The target is LOB domain-containing protein 3 from Pentapetalae, possibly a single domain of it.

Target sequence: MGLQSVSRGRTHQPCAACRMLRRRCDSSCILAPYFPCDEMDKFAKVHNVFGASNVIKMIQIVEERNREDAVKALVYEATARIRDPVYGSTGAICQLQKMVQELKMQL

Starting antibody Fv, with heavy and light chains each numbered sequentially: VH: EVQLLESGGGLVQPGGSLRLSCAASGFTFDDTLMAWVRQAPGKGLEWVSRILLDGSFIHYADSVKGRFTISRDNSKNTLYLQMNSLRAEDTAVYYCAGDVDDDDDDDDLYEGPVLFHWGQGTLVTVSS VL: DIQMTQSPSSLSASVGDRVTITCRASQSISDYLAWYQQKPGKAPKLLIYKASTLHTGVPSRFSGSGSGTEFSLTISGLQPDDFATYYCQQTDMLVWTFGQGTKVEIK

In silico complex, binder last:
Amino acid sequence: MGLQSVSRGRTHQPCAACRMLRRRCDSSCILAPYFPCDEMDKFAKVHNVFGASNVIKMIQIVEERNREDAVKALVYEATARIRDPVYGSTGAICQLQKMVQELKMQL
Amino acid sequence: EVQLLESGGGLVQPGGSLRLSCAASGFTFDDTLMAWVRQAPGKGLEWVSRILLDGSFIHYADSVKGRFTISRDNSKNTLYLQMNSLRAEDTAVYYCAGDVDDDDDDDDLYEGPVLFHWGQGTLVTVSS
Amino acid sequence: DIQMTQSPSSLSASVGDRVTITCRASQSISDYLAWYQQKPGKAPKLLIYKASTLHTGVPSRFSGSGSGTEFSLTISGLQPDDFATYYCQQTDMLVWTFGQGTKVEIK
Repeated sequence: MGLQSVSRGRTHQPCAACRMLRRRCDSSCILAPYFPCDEMDKFAKVHNVFGASNVIKMIQIVEERNREDAVKALVYEATARIRDPVYGSTGAICQLQKMVQELKMQL
Repeated sequence: EVQLLESGGGLVQPGGSLRLSCAASGFTFDDTLMAWVRQAPGKGLEWVSRILLDGSFIHYADSVKGRFTISRDNSKNTLYLQMNSLRAEDTAVYYCAGDVDDDDDDDDLYEGPVLFHWGQGTLVTVSS
Repeated sequence: DIQMTQSPSSLSASVGDRVTITCRASQSISDYLAWYQQKPGKAPKLLIYKASTLHTGVPSRFSGSGSGTEFSLTISGLQPDDFATYYCQQTDMLVWTFGQGTKVEIK
């Protein structure tokens, strides 16, 4: 009850992604399971590095059961690029490609 | 009905500081994304900074990062831009802009941040 | 960063003409694109968002189209009030970028 006292007039808050994208967030939102409303920094990283349309595409092409791991990979890559924009993107792209390949082999 | 009014522009020497203000009225300010966009004389538009809602998410263009600070006071419906270590290339008209659509039509979905309202701008001139 | 390239840089047209301005993005931005009109000495004014949605109060002679990397703004039946510079803007990335502008002049 204390956690809900601030949200009385807003029972369904948009997820972090939809809040940053300033769009309606409904029960079919593909981003909501992976970017809860209190994790704005998480979405900001992938948004900054990949752009919203590419994040959505990358999640869409993965089967639902593997999407959490795919999002982890995207966040890792984005974090590496922010930390080391010259070398991080090179090394982290290779790691992301390996992670996607490993996920595909588990199918 | 929506109004954004910038102030605080002027002439300043390189290395100086200015603080811009944007007074907002006619909409629910604390529910908005607010931004600063600048335009050098005779040039195009350049995004400077944005701030969401209560100030929890702030982003800057690389050209101003570390020198400029965006902030907001939701109790005063005011957006700020503190500009330090000013340089000649910072010379521009600075616009305050916000993403609130005060239209009651529910068919107007938010689909990406959209700068629905702009102030008239305030001129900052950085010159020796 | 996403580069937005407008074409043409300027054009001259007569009242009543149909004019088309194009905007190209350096990578796919889906439909996260807005068009602004700016008259000399005035602030920009939103015309179109989400590539094709006309903002309230904007005359129906303005229309937008496109997705991905190629976008167009069309003015059907150019009026004297339409002399202005037009800018496209992408909001797919956290770093927002504008096209360089297209100046529309009456001949």

All structures and binding outcomes described here come from computation, and none has been measured.

## Mutant 1: light p.Asp92Phe

The starting design is the first template. Its light Asp92, in CDR-L3, packs against the target's Gly51 and Ser53 and hydrogen-bonds to Ser53 and the backbone of Ala52 and Ser53. Its own backbone bonds to target His47 and Ala52.

Introducing p.Asp92Phe is predicted to lower affinity for the target. The mutant has no reliable pose, but a bulky ring that cannot accept the aspartate's hydrogen bonds is a plausible cause.

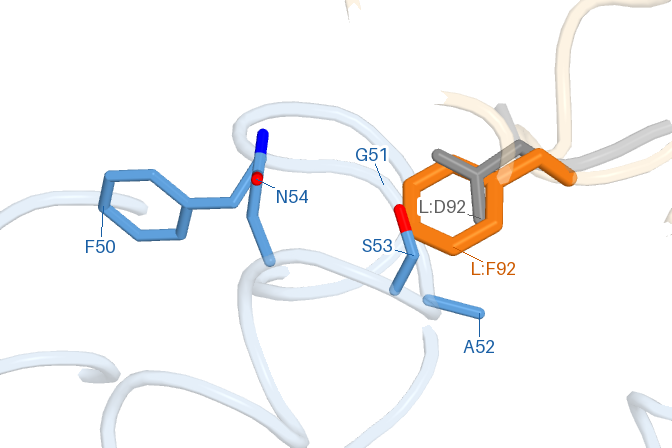
Light p.Asp92Phe is laid onto the template's pose beside target Phe50 to Asn54, with the old side chain gray, the new one orange and the target blue. The close-ups each come from a single predicted structure, whose polar contacts are dashed; the text goes by what most predictions agree on, which may be fewer bonds.

## Mutant 2: light p.Asp92Val

Here the aspartate bonded to target Ala52 and Ser53 becomes a compact, branched valine.

Of template and mutant, the better predicted binder is the template. The complex is again uncertain. Since a small hydrophobic residue also falls short, lost polar bonding seems a better explanation than bulk alone.

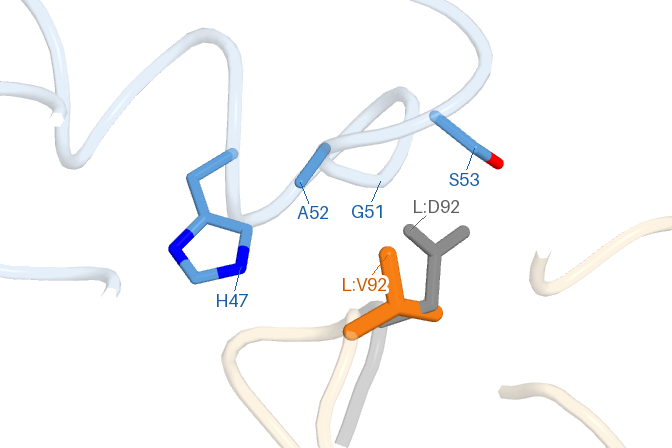
Light p.Asp92Val is superimposed on the template's pose near target His47, Gly51, Ala52 and Ser53.

## Mutant 3: heavy p.Gly112Ile

Heavy Gly112, in CDR-H3, only grazes target Leu21 and Arg22.

Should p.Gly112Ile be adopted, the target is expected to be held more weakly. No dependable pose emerges. Isoleucine may crowd the interface or forbid a loop conformation open to glycine.

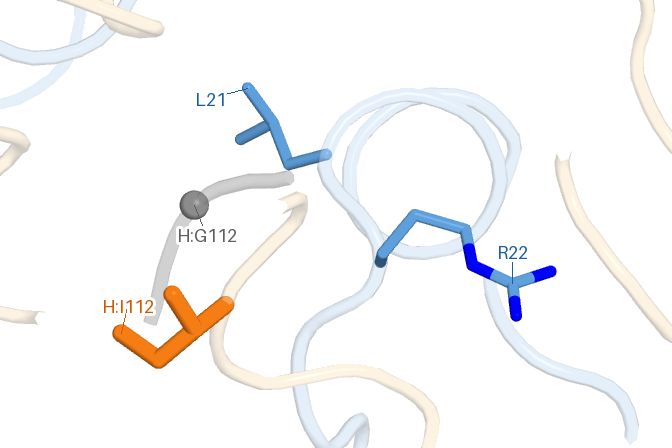
Heavy p.Gly112Ile is shown with target Leu21 and Arg22.

## Mutant 4: light p.Asp92Lys

This mutation reverses the charge of the light-chain residue lying against target Gly51 and Ser53.

Predicted binding under p.Asp92Lys is impaired, and the pose is unresolved. Target Ala52 and Ser53 begin a helix, where exposed backbone NH groups typically welcome an acceptor. Aspartate probably caps this helix, which lysine, a donor, cannot do.

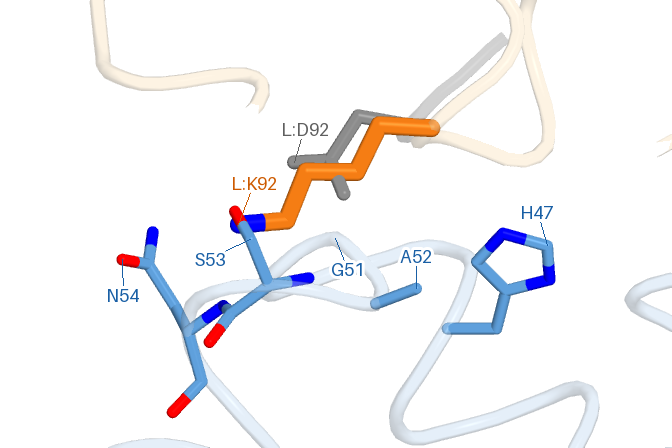
Light p.Asp92Lys is laid onto the template's pose near target His47 and Gly51 to Asn54.

## Mutant 5: heavy p.Tyr110Ser/light p.Asp92Glu

Heavy Tyr110, in CDR-H3, rests against target Arg22, while light Asp92 bonds to target Ala52 and Ser53.

For the binder carrying both mutations, modelled association is disfavored relative to the template, with no trustworthy pose. Serine gives up an aromatic surface, and glutamate may hold its carboxylate too far out, but the two effects cannot be separated.

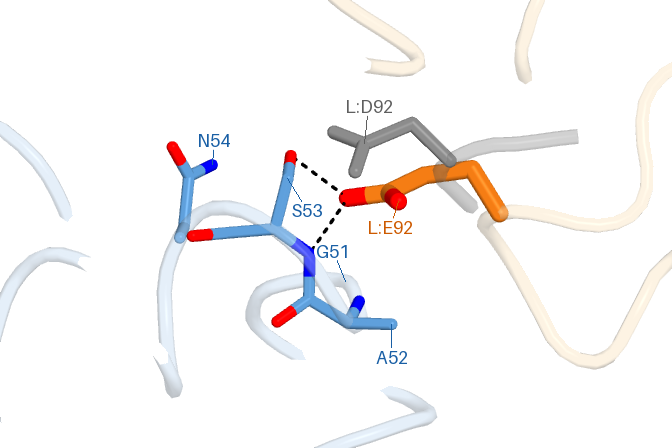
Light p.Asp92Glu is shown with target Gly51 to Asn54.

## Mutant 6: heavy p.Asp31Glu

Heavy Asp31, in CDR-H1, hydrogen-bonds through its backbone to target Arg22.

Incorporating p.Asp31Glu leaves predicted affinity essentially unchanged. Glutamate keeps that bond, although light Tyr32 loses its packing against target Ser53. A backbone contact presumably tolerates a longer side chain. The mutation is not retained.

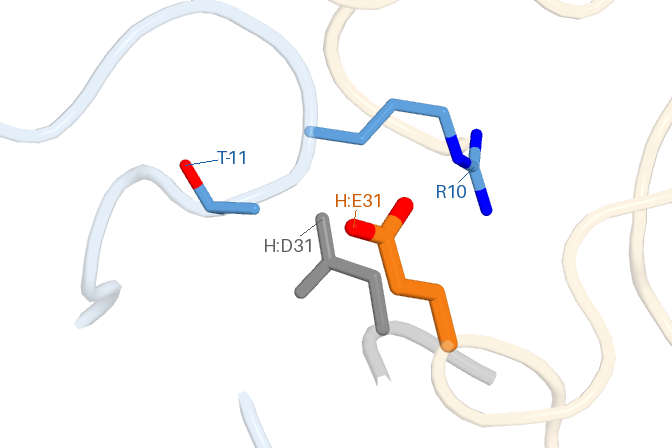
Heavy p.Asp31Glu is shown with target Arg10 and Thr11.

## Mutant 7: heavy p.Glu111Lys/light p.Ser30Lys

Heavy Glu111, in CDR-H3, brushes target Arg22 and Arg23. Light Ser30, in CDR-L1, makes marginal contact with target Ser53.

Introducing the two lysines lowers computed affinity and leaves the pose in doubt. Added positive charge could be repelled by this arginine-rich surface, though neither mutation can be blamed individually.

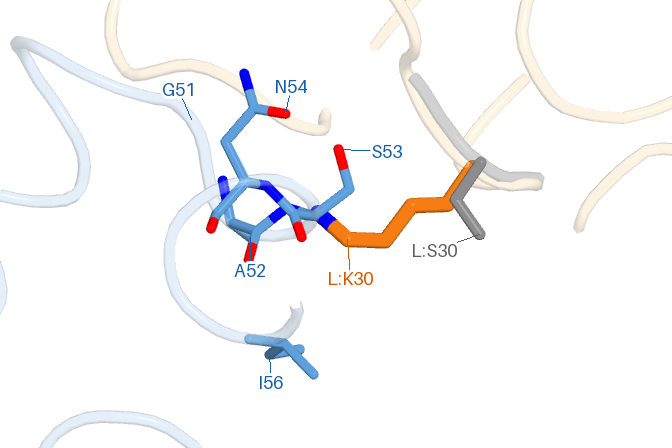
Light p.Ser30Lys is superimposed on the template's pose near target Gly51 to Asn54 and Ile56.

## Mutant 8: light p.Tyr32Ser

The ring of light Tyr32, in CDR-L1, lies against target Ala52 and Ser53.

Neither the template nor the p.Tyr32Ser mutant is clearly the better predicted binder. Serine makes no persistent target contact, suggesting that the ring contributes little in this template. Tyrosine nevertheless stays.

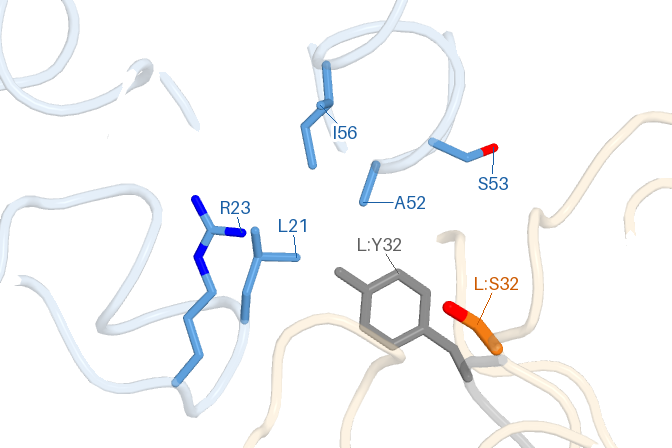
Light p.Tyr32Ser is shown with target Leu21, Arg23, Ala52, Ser53 and Ile56.

## Mutant 9: heavy p.Glu111Gln

This mutation neutralizes the glutamate at the fringe of target Arg22 and Arg23.

Should p.Glu111Gln be adopted, the target is expected to be held about equally tightly. Glutamine only skims Arg22. The negative charge appears dispensable, so its removal alone is unlikely to explain mutant 7. The template is unchanged.

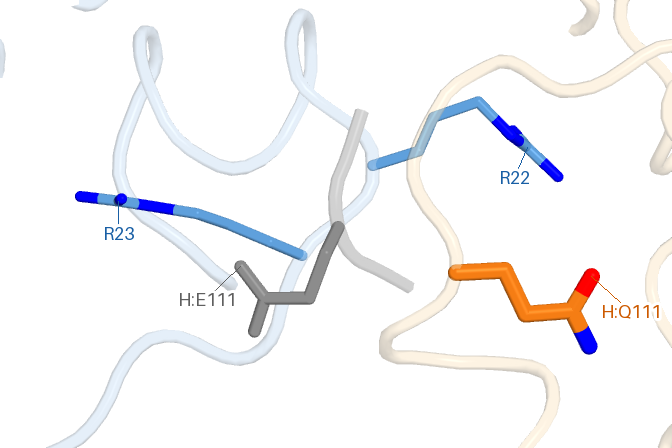
Heavy p.Glu111Gln is shown with target Arg22 and Arg23.

## Mutant 10: light p.Asp92His

Histidine replaces the aspartate that accepts hydrogen bonds from the backbone of target Ala52 and Ser53.

Modelled binding under p.Asp92His is impaired, without a credible pose. Imidazole can accept a hydrogen bond, but it differs from a carboxylate in shape and charge. The series suggests that this site needs a short, acidic side chain.

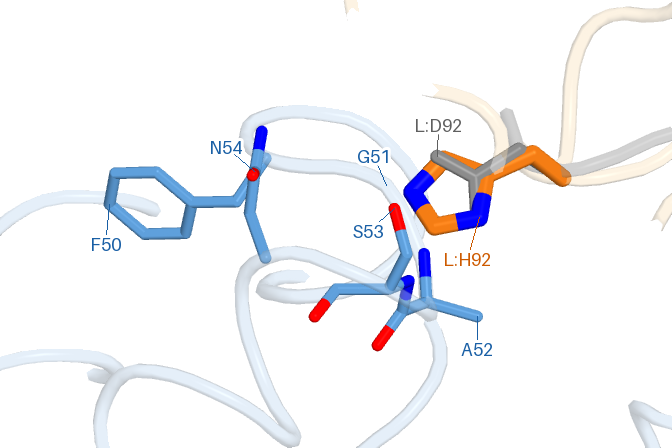
Light p.Asp92His is laid onto the template's pose beside target Phe50 to Asn54.

## Mutant 11: heavy p.Asp31Gln

Heavy Asp31, whose backbone bonds to target Arg22, now becomes an uncharged amide.

For the binder carrying p.Asp31Gln, predicted association is on par with the template. The backbone bond survives, as with glutamate, so neither side-chain length nor charge seems important at this stage. Aspartate is kept.

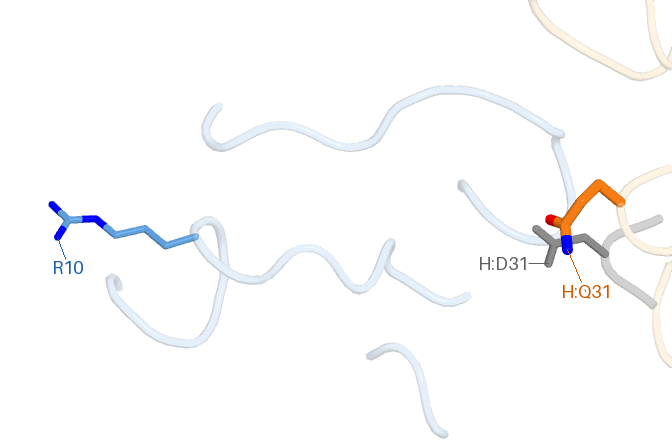
Heavy p.Asp31Gln is shown with target Arg10.

## Mutant 12: heavy p.Leu53Asp

Heavy Leu53, in CDR-H2, sits at the edge of contact with target Arg19 and Arg22.

Incorporating p.Leu53Asp is predicted to boost affinity. The aspartate forms salt bridges with both arginines. Heavy Leu52 gains packing against target Arg19, heavy Asp54 gains a salt bridge to it, and the backbones of heavy Tyr110 and target Arg24 become hydrogen-bonded. Light Tyr32 loses its packing against target Ser53.

The likely reason for the gain is that a carboxylate complements two positive charges that leucine leaves unpaired. This mutant becomes the template.

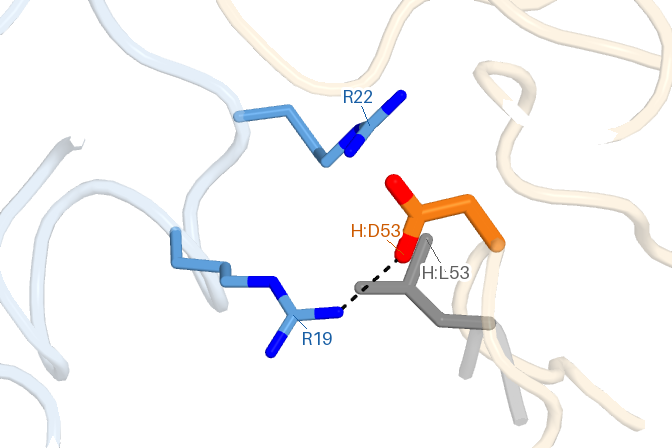
Heavy p.Leu53Asp is shown with target Arg19 and Arg22.

## Mutant 13: heavy p.Phe57Tyr/p.Leu109Tyr

In the new template, heavy Phe57 of CDR-H2 packs against target Met20, Met40 and Asp41. Heavy Leu109 of CDR-H3 scarcely reaches target Arg24.

Introducing the two tyrosines raises predicted affinity. Tyr57 keeps the old packing, extends it to target Ala44, and hydrogen-bonds to Asp41 and the backbone of Met40 and Asp41. Tyr109 packs against Arg24. Elsewhere, heavy Asp31 gains a salt bridge to target Arg10 and heavy Asp108 bonds to the backbone of target Thr11, while light Tyr32 loses a hydrogen bond to target Arg23.

The added hydroxyl at 57 and an aromatic face against arginine at 109 could each help, but their contributions are not isolated. Both mutations enter the template.

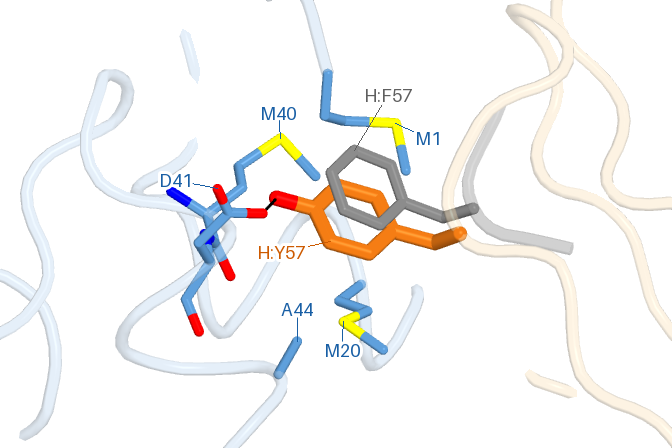
Heavy p.Phe57Tyr is shown with target Met1, Met20, Met40, Asp41 and Ala44.

## Mutant 14: heavy p.Asp53Tyr

Heavy Asp53 forms salt bridges with target Arg19 and Arg22.

Between the template and the p.Asp53Tyr mutant, the template is the better predicted binder. Tyrosine hydrogen-bonds to Arg19 and lies against Arg22, but the pose moves. Heavy Asp31 and Tyr110 lose their contacts with target Arg10, and heavy Asp108 loses its bond to target Thr11. Like leucine, tyrosine offers no countercharge, which probably explains the preference for aspartate.

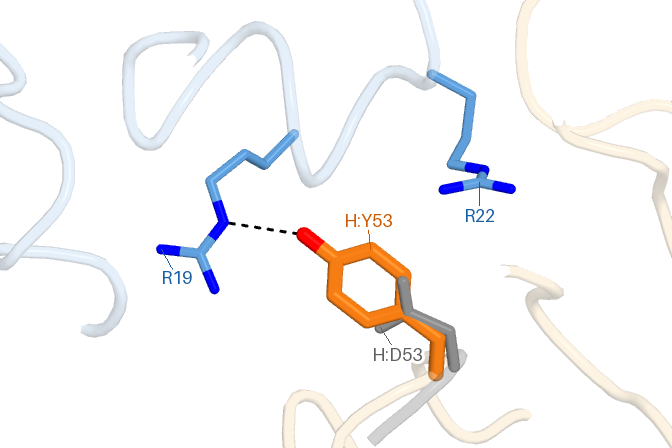
Heavy p.Asp53Tyr is shown with target Arg19 and Arg22.

## Mutant 15: heavy p.Tyr57Ile

Heavy Tyr57 covers target Met20, Met40, Asp41 and Ala44, with hydrogen bonds to Met40 and Asp41.

Should p.Tyr57Ile be adopted, the target is expected to be held more weakly. Isoleucine keeps only the packing against Met40, and the pose shifts. The heavy Asp108 bond to target Thr11 and the light Tyr32 packing against target Arg23 also disappear. A branched side chain may fit poorly where a flat ring lay.

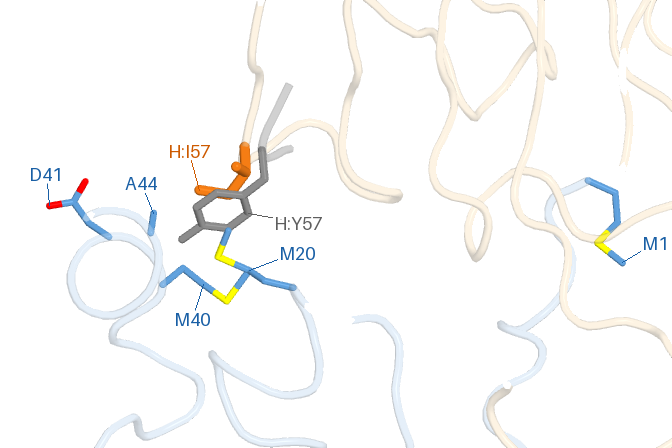
Heavy p.Tyr57Ile is shown with target Met1, Met20, Met40, Asp41 and Ala44.

## Mutant 16: heavy p.Tyr57Gly

This mutation removes the same ring, which spans target Met20, Met40, Asp41 and Ala44, and leaves no side chain.

Predicted binding under p.Tyr57Gly is roughly preserved. Glycine hardly contacts Met20, but in a shifted pose heavy His59 packs against it and the backbone of light Leu94 bonds to target His47. Salt bridges from heavy Asp31 to target Arg10 and heavy Asp53 to target Arg22 are lost, as is the heavy Asp108 bond to target Thr11.

Tyrosine's contacts therefore seem replaceable, and their loss alone cannot explain the isoleucine result. Glycine may allow a compensating rearrangement that isoleucine obstructs. The template keeps Tyr57.

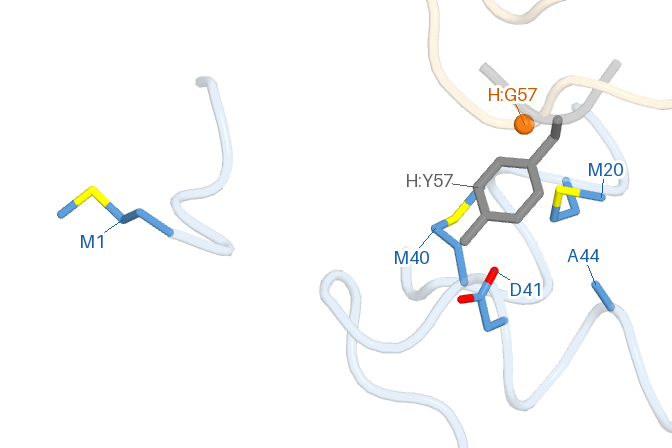
Heavy p.Tyr57Gly is shown with target Met1, Met20, Met40, Asp41 and Ala44.

## Mutant 17: light p.Leu94Pro

Light Leu94, in CDR-L3, packs against target His47 and Asn48.

For the binder carrying p.Leu94Pro, modelled association is strongly favored over the template. Proline touches the same two residues. Heavy Tyr57 gains packing against target His47, and new hydrogen bonds join heavy His59 to target Asn48 and light Ser28 to target Ser53. Light Asp92 loses one bond to Ser53 but keeps those to the target's backbone.

Proline's own contacts do not explain so large a gain. Its ring may stiffen CDR-L3 in a suitable shape and let neighboring loops settle against the target. The mutation is adopted.

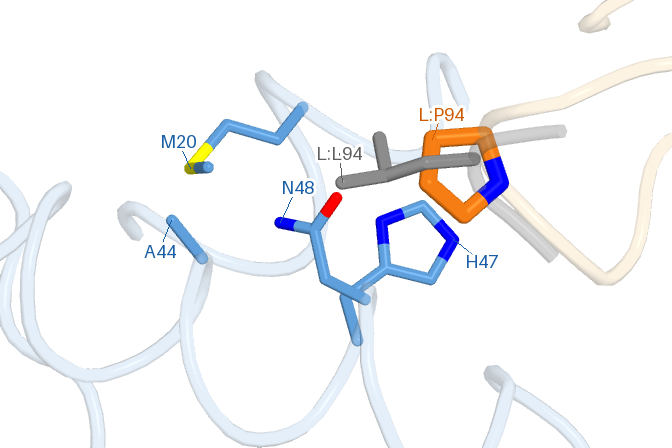
Light p.Leu94Pro is shown with target Met20, Ala44, His47 and Asn48.

## The final design and the target's preferences

The best design overall carries heavy p.Leu53Asp/p.Phe57Tyr/p.Leu109Tyr and light p.Leu94Pro. It is predicted to bind far better than the starting design, and its interface is modelled with confidence.

Final sequence: VH: EVQLLESGGGLVQPGGSLRLSCAASGFTFDDTLMAWVRQAPGKGLEWVSRILDDGSYIHYADSVKGRFTISRDNSKNTLYLQMNSLRAEDTAVYYCAGDVDDDDDDDDYYEGPVLFHWGQGTLVTVSS VL: DIQMTQSPSSLSASVGDRVTITCRASQSISDYLAWYQQKPGKAPKLLIYKASTLHTGVPSRFSGSGSGTEFSLTISGLQPDDFATYYCQQTDMPVWTFGQGTKVEIK

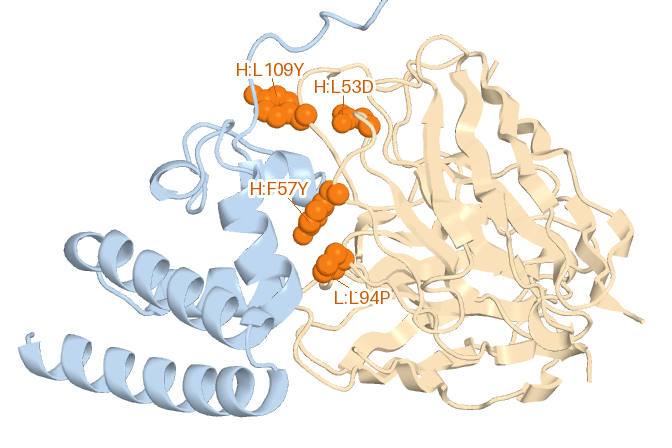
The whole final complex is shown with the target pale blue, the binder pale orange and the side chains that differ from the start as orange spheres.

At the target's arginine-rich patch, the predictions favor acidic and aromatic partners. Heavy Asp53 pairs with Arg19 and Arg22, supported by heavy Asp54 and Asp99, while heavy Tyr109 and Tyr110 lie against arginines, although neither tyrosine is tested alone. Glycine is preferred to isoleucine at heavy 112, whose backbone bonds to target Arg22 and Arg23 in the final complex.

Along target His47 to Ser53, the predictions favor aspartate at light 92 to meet the exposed backbone and proline at light 94 against His47 and Asn48. Nearby, heavy 57 accommodates tyrosine, finally against target Met20, Ala44 and His47, and also tolerates glycine. Heavy 31, heavy 111 and light 32 accept some substitution, at least in the starting design.

The predictions disfavor replacing light Asp92, leaving heavy 53 without its negative charge, placing isoleucine at heavy 57 or 112, and adding lysines together at heavy 111 and light 30.